Student: The target is tRNA threonylcarbamoyladenosine biosynthesis protein TsaE: MLTATEDVLDDLPAFDARARAFARTLRRGDVVALAGPLGAGKTTFVRAVVAALHGSDATVSSPTFVFRQRYDPPPGADAPPVEHVDLYRIEDPAAELPDLALDEAFAPDRIALVEWPERAPGWLPPDRIEVTIAGAGDDPRTVRISAPPRRRP

The starting nanobody, numbered sequentially along its chain, is: EVQVVESGGGLVQPGGSLRLSCAASGFPSGSYVDVWGWYRQAPGNQHERVAIIFIEDMTIYPDSVKGRFTISRDNAKNTGYLQMNSLKSEDTAVYYCAAAISSDPDYAYWGQGTQVTVSS

Folding the sequences together gives this model.
């Protein structure tokens, strides 16, 4: 399965709806590489995804200074845990990334959402889903989603 | 053109071993494979990630194969390997190799797959 989409989203409700629709396609074991400039809405996107999967959006915040945060579903829910990883502050991947226990974050029973994936080239699985958010301020957002695997022509 | 080709699949009895190979070619001069991955799919099932080797040789395995499968690579030959020991009938699947290349790290190249069948 190889899909690639690009959507221009005029306002916050449209952006939220797109993130929730994306969340419904996710499976246990998926790793999502979420790229975009500071202020593009990456953490807002994560909040919408977690809300769609778990039914709550109150607990999501940026893990920039803690690097990794786990969100558990409500007791009794049949939904995967979500690992929220933010690599913004990674300066030396070889020295720092082993301490994040990425093997746990990428475990097959959960979903991983990774912000600033470009800070760790070569440290993400080849089957990752790519999400790119562009736009700022009051401007529309462009969301591109590419789902591996794919072949180059 | 970048190409990724698996080999080494076949029929084996339970408890046996196989070694899969993945040859990557056609990259731009000066580039190399950053990440090798092995995946498998049995009929009616979703793809399963069975081994990843990252830059700096960090590796990841799911519990289902940990201790039995070993991923490795030979950078001089642009080849990734999956050593599969103590094979079980539930390991029967088509095995796919994936490679992420240093010149385009956001894109993975996939092979056509090689069949592994474990049966008595």
């Amino acid at each position: 399965m190889l899909t690639a989409t690009e959507d221009v989203l005029d306002d916050l409700p449209a952006f939220d709806a797109r993130a929730r629709a994306f969340a419904r396609t996710l499976r246990r074991g998926d790793v999502v590489a979420l790229a975009g400039p500071l202020g593009a809405g990456k953490t807002t996107f994560v909040r919408a995804v977690v809300a769609a999967l778990h039914g709550s959006d109150a607990t999501v915040s940026s893990p920039t200074f803690v690097f990794r945060q786990r969100y558990d579903p409500p007791p009794g829910a049949d939904a995967p845990p979500v690992e929220h990883v933010d690599l913004y502050r990674i300066e030396d991947p070889a020295a720092e990334l082993p301490d994040l226990a990425l093997d746990e974050a990428f475990a097959p029973d959960r979903i991983a959402l990774v912000e600033w994936p470009e800070r760790a080239p070569g440290w993400l699985p080849p089957d990752r889903i790519e999400v790119t958010i562009a736009g700022a301020g009051d401007d529309p957002r462009t969301v591109r989603i590419s789902a591996p695997p794919r072949r180059r022509p | 053109e970048v190409q990724v080709v698996e080999s080494g699949g076949g029929l084996v009895q339970p408890g046996g071993s196989l070694r899969l190979s993945c040859a990557a070619s056609g990259f731009p001069s000066g580039s190399y494979v950053d990440v090798w991955g092995w995946y498998r799919q049995a009929p009616g099932n979703q793809h399963e990630r069975v081994a990843i080797i990252f830059i700096e040789d960090m590796t990841i395995y799911p519990d289902s194969v940990k201790g039995r499968f070993t991923i490795s690579r030979d950078n001089a030959k642009n080849t990734g390997y999956l050593q599969m020991n103590s094979l079980k009938s539930e390991d029967t699947a088509v095995y796919y190799c994936a490679a992420a290349i240093s010149s385009d790290p956001d894109y993975a190249y996939w092979g056509q797959g090689t069949q592994v069948t474990v049966s008595s």

Tutor: Every effect here comes from comparing predicted interfaces, so structures and outcomes alike are computed rather than measured.

Student: What does D34N do in the binder's CDR1?

Tutor: It is predicted to impair binding. Asp34 only grazes the target's Gly122, and the mutant cannot be placed reliably on the target. So faint a contact does not explain the loss.

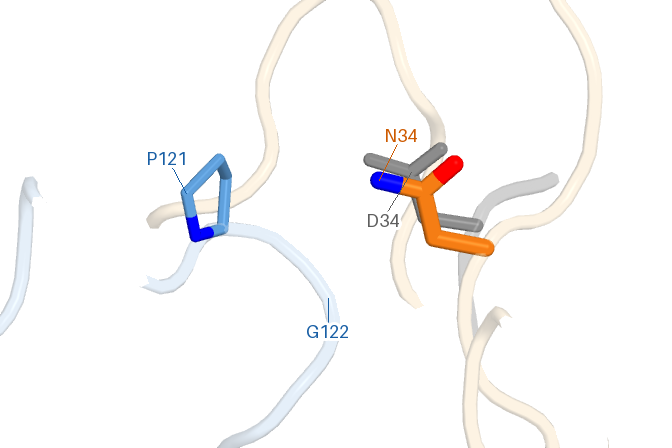
D34N near the target's Pro121 and Gly122, with the old side chain gray, the new one orange and target residues blue. Throughout, dashed lines are the polar contacts of just the one model drawn; some don't hold up in repeat predictions, and the text doesn't count them.

Student: What about V35S + Y107R, in CDR1 and CDR3?

Tutor: Expected affinity is about unchanged. Val35 rests against the target's Gly122 and Pro126, while serine keeps the Pro126 contact and hydrogen-bonds to the Leu124 backbone. Arg107 meets the target's Leu2, where tyrosine skimmed Arg128. These trades may offset one another, and the starting design stays.

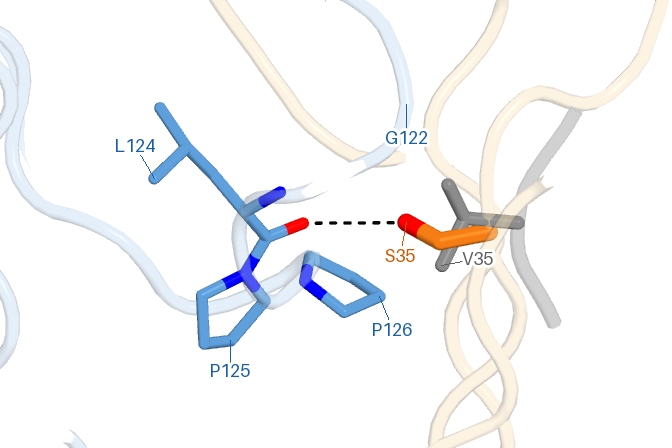
V35S beside the target's Gly122, Leu124 and Pro126.

Student: And P105D + Y107E, both in CDR3?

Tutor: That pair is expected to reduce affinity. The backbone of Pro105 hydrogen-bonds to the target's Arg128, and the mutant has no dependable bound arrangement. Losing proline's rigidity or adding acids near the target's Glu130 could be responsible, but the substitutions cannot be separated.

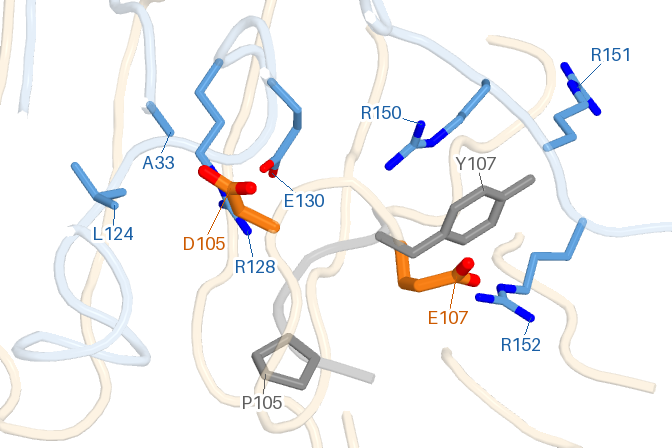
P105D + Y107E laid onto the earlier design's pose, near the target's Arg128 and Glu130.

Student: How does A98W fare in CDR3?

Tutor: It is predicted to impair binding. The small Ala98 sits against the target's Pro126, and with tryptophan the binder's position becomes uncertain. There is probably too little room for a double ring.

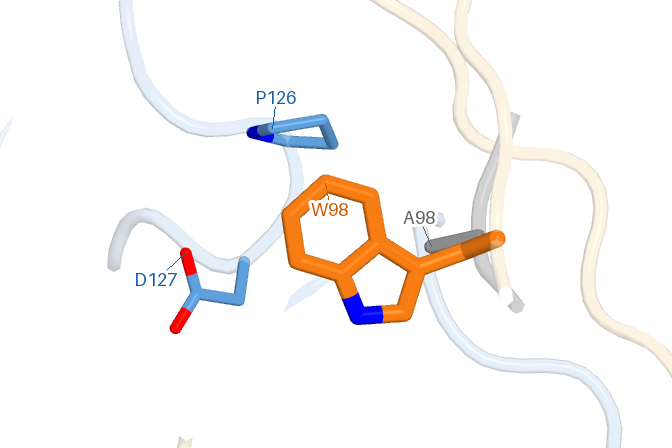
A98W with the target's Pro126 and Asp127.

Student: What happens with G37D + I55Y, in CDR1 and CDR2?

Tutor: Together they are expected to reduce affinity. Gly37 lies just within reach of the target's Pro126, while Ile55 contacts Gly122 and Trp123 and shares a backbone hydrogen bond with Gly122. No trustworthy complex emerges for the mutant. A buried charge or an oversized ring might be the cause.

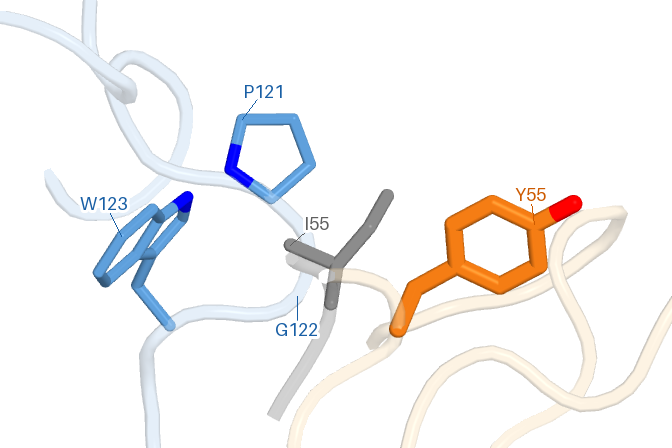
I55Y laid onto the earlier design's pose, beside the target's Pro121, Gly122 and Trp123.

Student: Does reversing a CDR2 charge with E56R matter?

Tutor: Predicted binding stays much the same, so the substitution is not kept. Glutamate and arginine both lie against the target's Ala94 and Trp123, which suggests that this contact uses the side chain's carbon stem more than its charge.

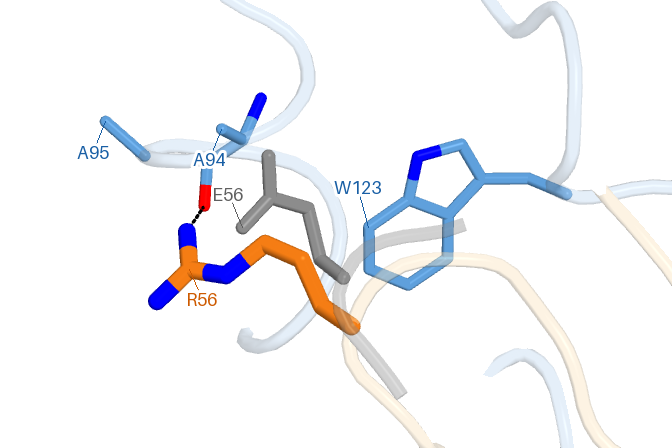
E56R next to the target's Ala94 and Trp123.

Student: What about A100D in CDR3?

Tutor: This is expected to enhance affinity greatly. Ala100 has no consistent partner, whereas aspartate forms a salt bridge with the target's Arg128 and touches Pro126. The binder's Ile52 and Trp110 also gain contacts with the target's Pro125 and Pro148, respectively. A short polar side chain reaching the arginine plausibly helps seat the binder. This mutant becomes the best design so far.

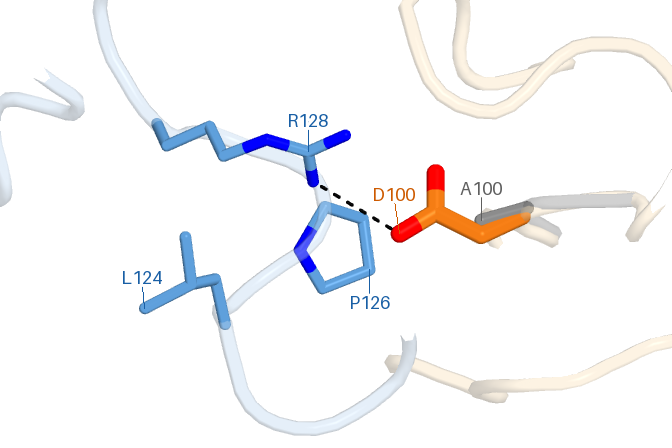
A100D with the target's Leu124, Pro126 and Arg128.

Student: On that background, what does F54P do in CDR2?

Tutor: It is predicted to impair binding severely. Phe54 nestles among the target's Phe106, Trp123, Leu124 and Pro125, and the proline mutant has no reliable placement. Proline removes the aromatic ring from this hydrophobic patch and may also distort the binder's backbone.

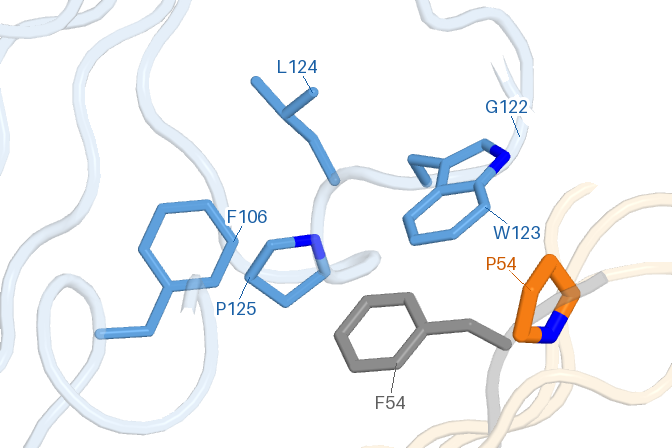
F54P among the target's Phe106, Trp123, Leu124 and Pro125.

Student: And V35F + Y107A?

Tutor: Expect that pair to reduce affinity sharply. Val35 fits against the target's Gly122 and Pro126, while Tyr107 now just brushes Met1. The mutant's contacts are too uncertain to read. Crowding by phenylalanine is plausible, though losing the tyrosine could contribute.

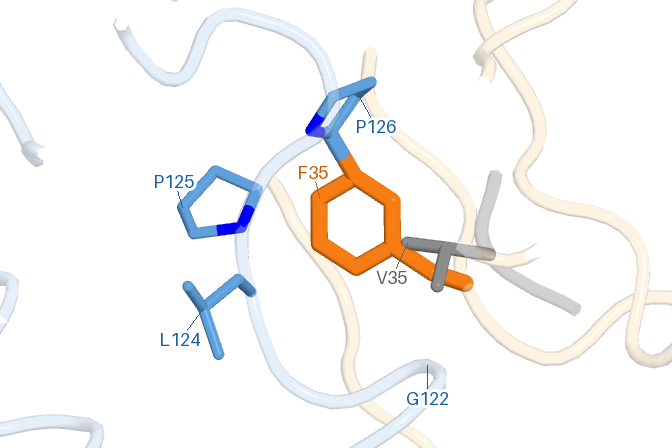
V35F beside the target's Gly122, Leu124 and Pro126.

Student: What comes of D106S in CDR3?

Tutor: It is predicted to improve binding. Asp106 holds a negative charge close to the target's Glu130, whereas neutral serine makes only light contact with Glu130 and Arg128. The gain probably comes from removing repulsion, since no new bond appears. The best design so far now carries A100D + D106S.

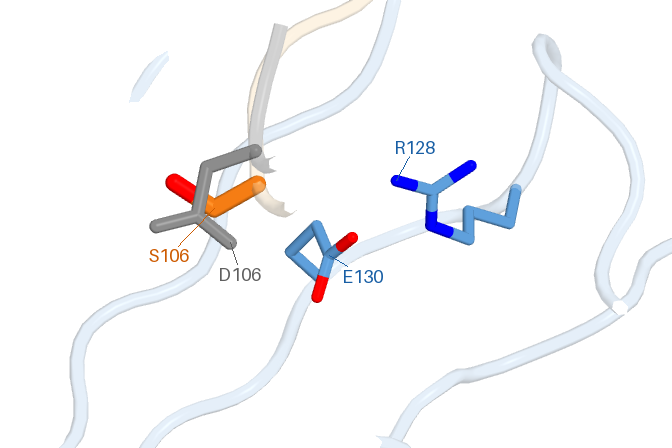
D106S near the target's Arg128 and Glu130.

Student: What if both those positions change, with D100N + S106I?

Tutor: Little change in affinity is expected, and neither substitution is kept. Asn100 loses the salt bridge and only skims the target's Arg128 and Pro126, while Ile106 settles against Glu130. The new contact may compensate, or the charge at binder position 100 may matter less than the salt bridge suggests.

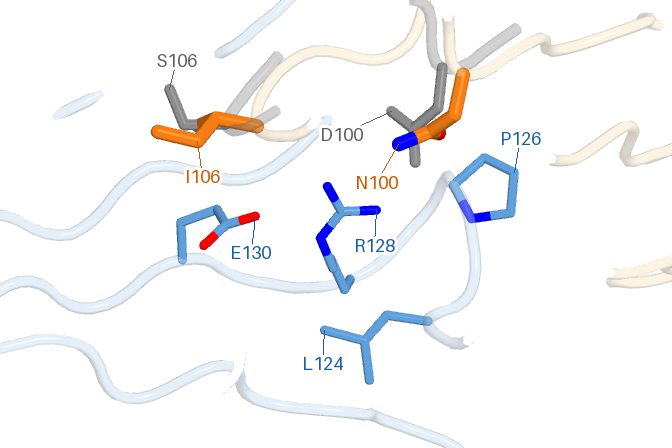
D100N + S106I with the target's Pro126, Arg128 and Glu130.

Student: And S106N alone?

Tutor: It leaves predicted binding about level, so Ser106 stays. Both side chains lightly touch the target's Arg128 and Glu130. That fits the idea that this binder position mainly needs to avoid a negative charge.

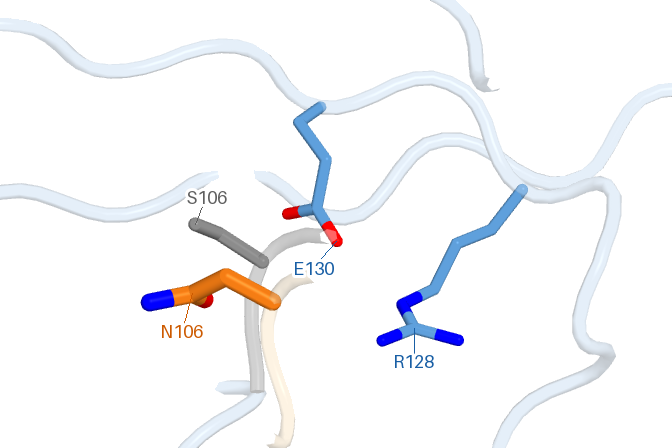
S106N near the target's Arg128 and Glu130.

Student: How does F54L compare with the best design so far?

Tutor: It is expected to reduce affinity. Leucine still reaches the target's Trp123 and Leu124 but loses Phe106 and Pro125. Being hydrophobic seems insufficient here, as the broader phenylalanine ring spans more of the patch.

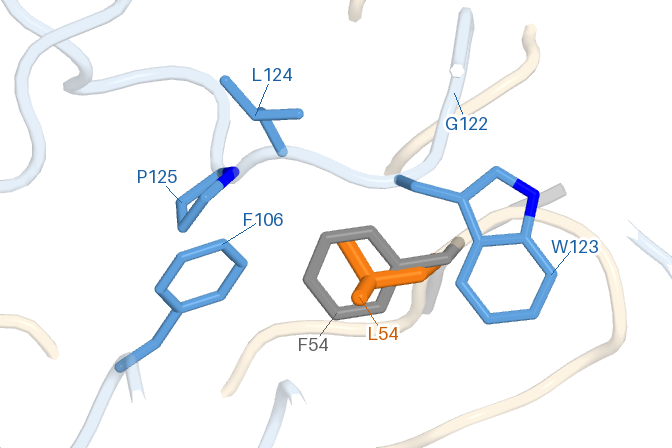
F54L among the target's Phe106, Trp123, Leu124 and Pro125.

Student: What about D34L + A108S, in CDR1 and CDR3?

Tutor: The pair is predicted to improve binding. Asp34 contacts the target's Gly122, and leucine extends that to Pro121, a suitable nonpolar partner. Ser108 keeps alanine's contact with the target's Pro126 and adds hydrogen bonds to that residue's backbone and to Arg128. The binder's Ser106 backbone also gains a hydrogen bond to Arg128. Neither substitution can be credited alone, and both join the best design so far.

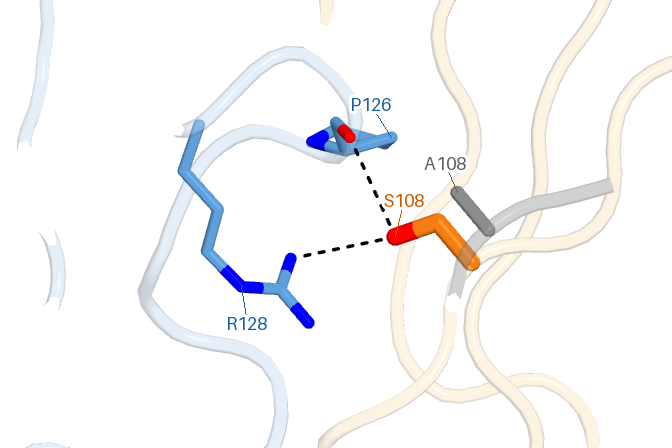
A108S with the target's Pro126 and Arg128.

Student: What does L34T + I52D do, in CDR1 and CDR2?

Tutor: This combination is predicted to impair binding. Thr34 loses leucine's contact with the target's Pro121 and hardly reaches Gly122. Ile52 lies against the target's Pro125 and Pro126, which aspartate scarcely touches. The binder's Tyr39 and Arg49 also each lose a hydrogen bond, to the target's Asp127 and Phe106 respectively. The proline rings probably favor nonpolar neighbors, though each substitution's share is unknown.

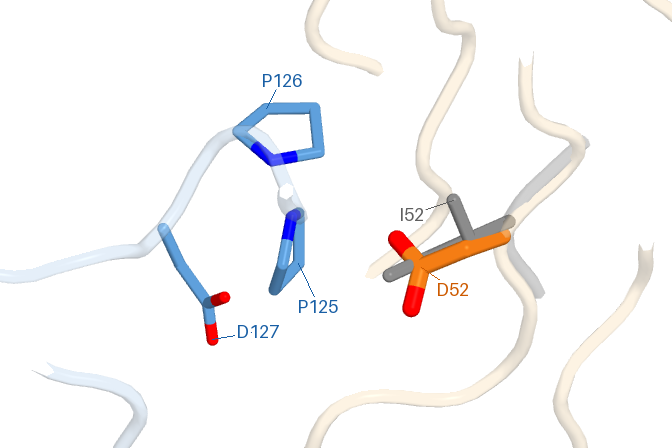
I52D beside the target's Pro125, Pro126 and Asp127.

Student: And F54D?

Tutor: It is expected to reduce affinity drastically. The ring that covers the target's Phe106 and Trp123 through Pro125 is gone, and no convincing complex is predicted. Burying a short, charged side chain in that greasy patch would likely be costly.

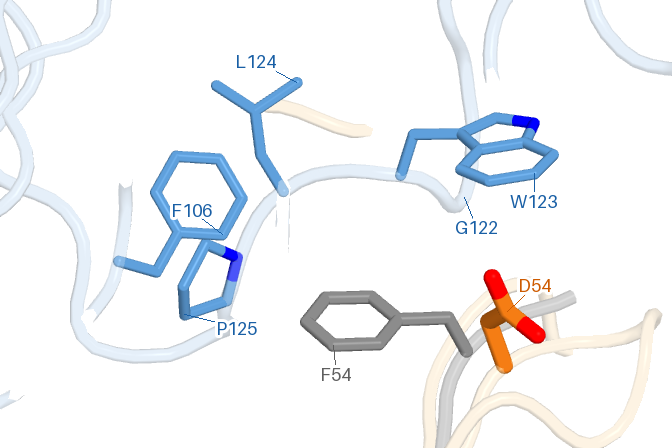
F54D laid onto the earlier design's pose, among the target's Phe106, Trp123, Leu124 and Pro125.

Student: How does L34Y + D100W fare?

Tutor: It is predicted to impair binding greatly. Tyr34 keeps leucine's contacts with the target's Pro121 and Gly122. Trp100 spreads over the target's Pro121, Gly122, Leu124 and Arg128, but the salt bridge disappears, as does the hydrogen bond from the binder's Ser106 backbone to Arg128. Since the Asn100 mutant tolerates losing that bridge, bulk at one or both positions may be part of the problem.

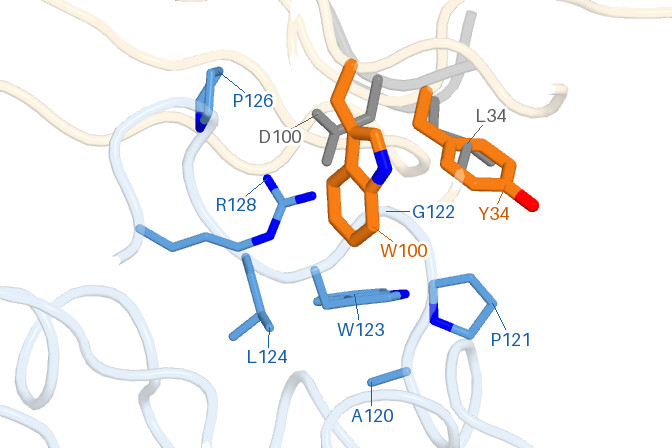
L34Y + D100W with the target's Pro121, Gly122, Leu124 and Arg128.

Student: Which design is best overall?

Tutor: The one carrying D34L + A100D + D106S + A108S. Together these are expected to enhance affinity greatly over the start, and the interface is predicted with confidence. Its sequence is: EVQVVESGGGLVQPGGSLRLSCAASGFPSGSYVLVWGWYRQAPGNQHERVAIIFIEDMTIYPDSVKGRFTISRDNAKNTGYLQMNSLKSEDTAVYYCAADISSDPSYSYWGQGTQVTVSS

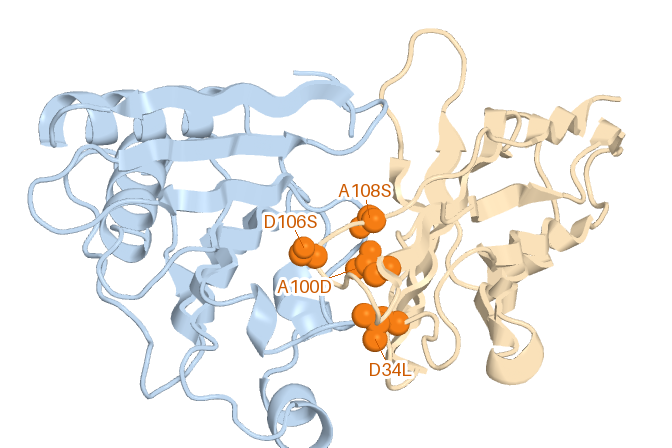
The whole final complex, with the target pale blue, the binder pale orange and the side chains that differ from the start as orange spheres.

Student: So what does this target want from a binder?

Tutor: The predictions favor a close fit along the target's loop from Pro121 to Arg128. Its nonpolar stretch suits an aromatic ring at binder position 54, where leucine, proline and aspartate all fall short. Paired substitutions also suggest keeping aliphatic side chains at Leu34, Ile52 and Ile55. The binder's framework residues Tyr39 and Arg49 hold the target's Asp127 through hydrogen bonds and a salt bridge, though neither is varied here.

Around the target's Arg128 and Glu130, the predictions favor a short polar residue such as aspartate at binder position 100, an uncharged one at 106 and, alongside Leu34, a small hydrogen-bonding serine at 108. Position 56 accepts either charge. They disfavor bulk at 98, and possibly at 35 and 100, as well as acids facing the target's hydrophobic patch or Glu130.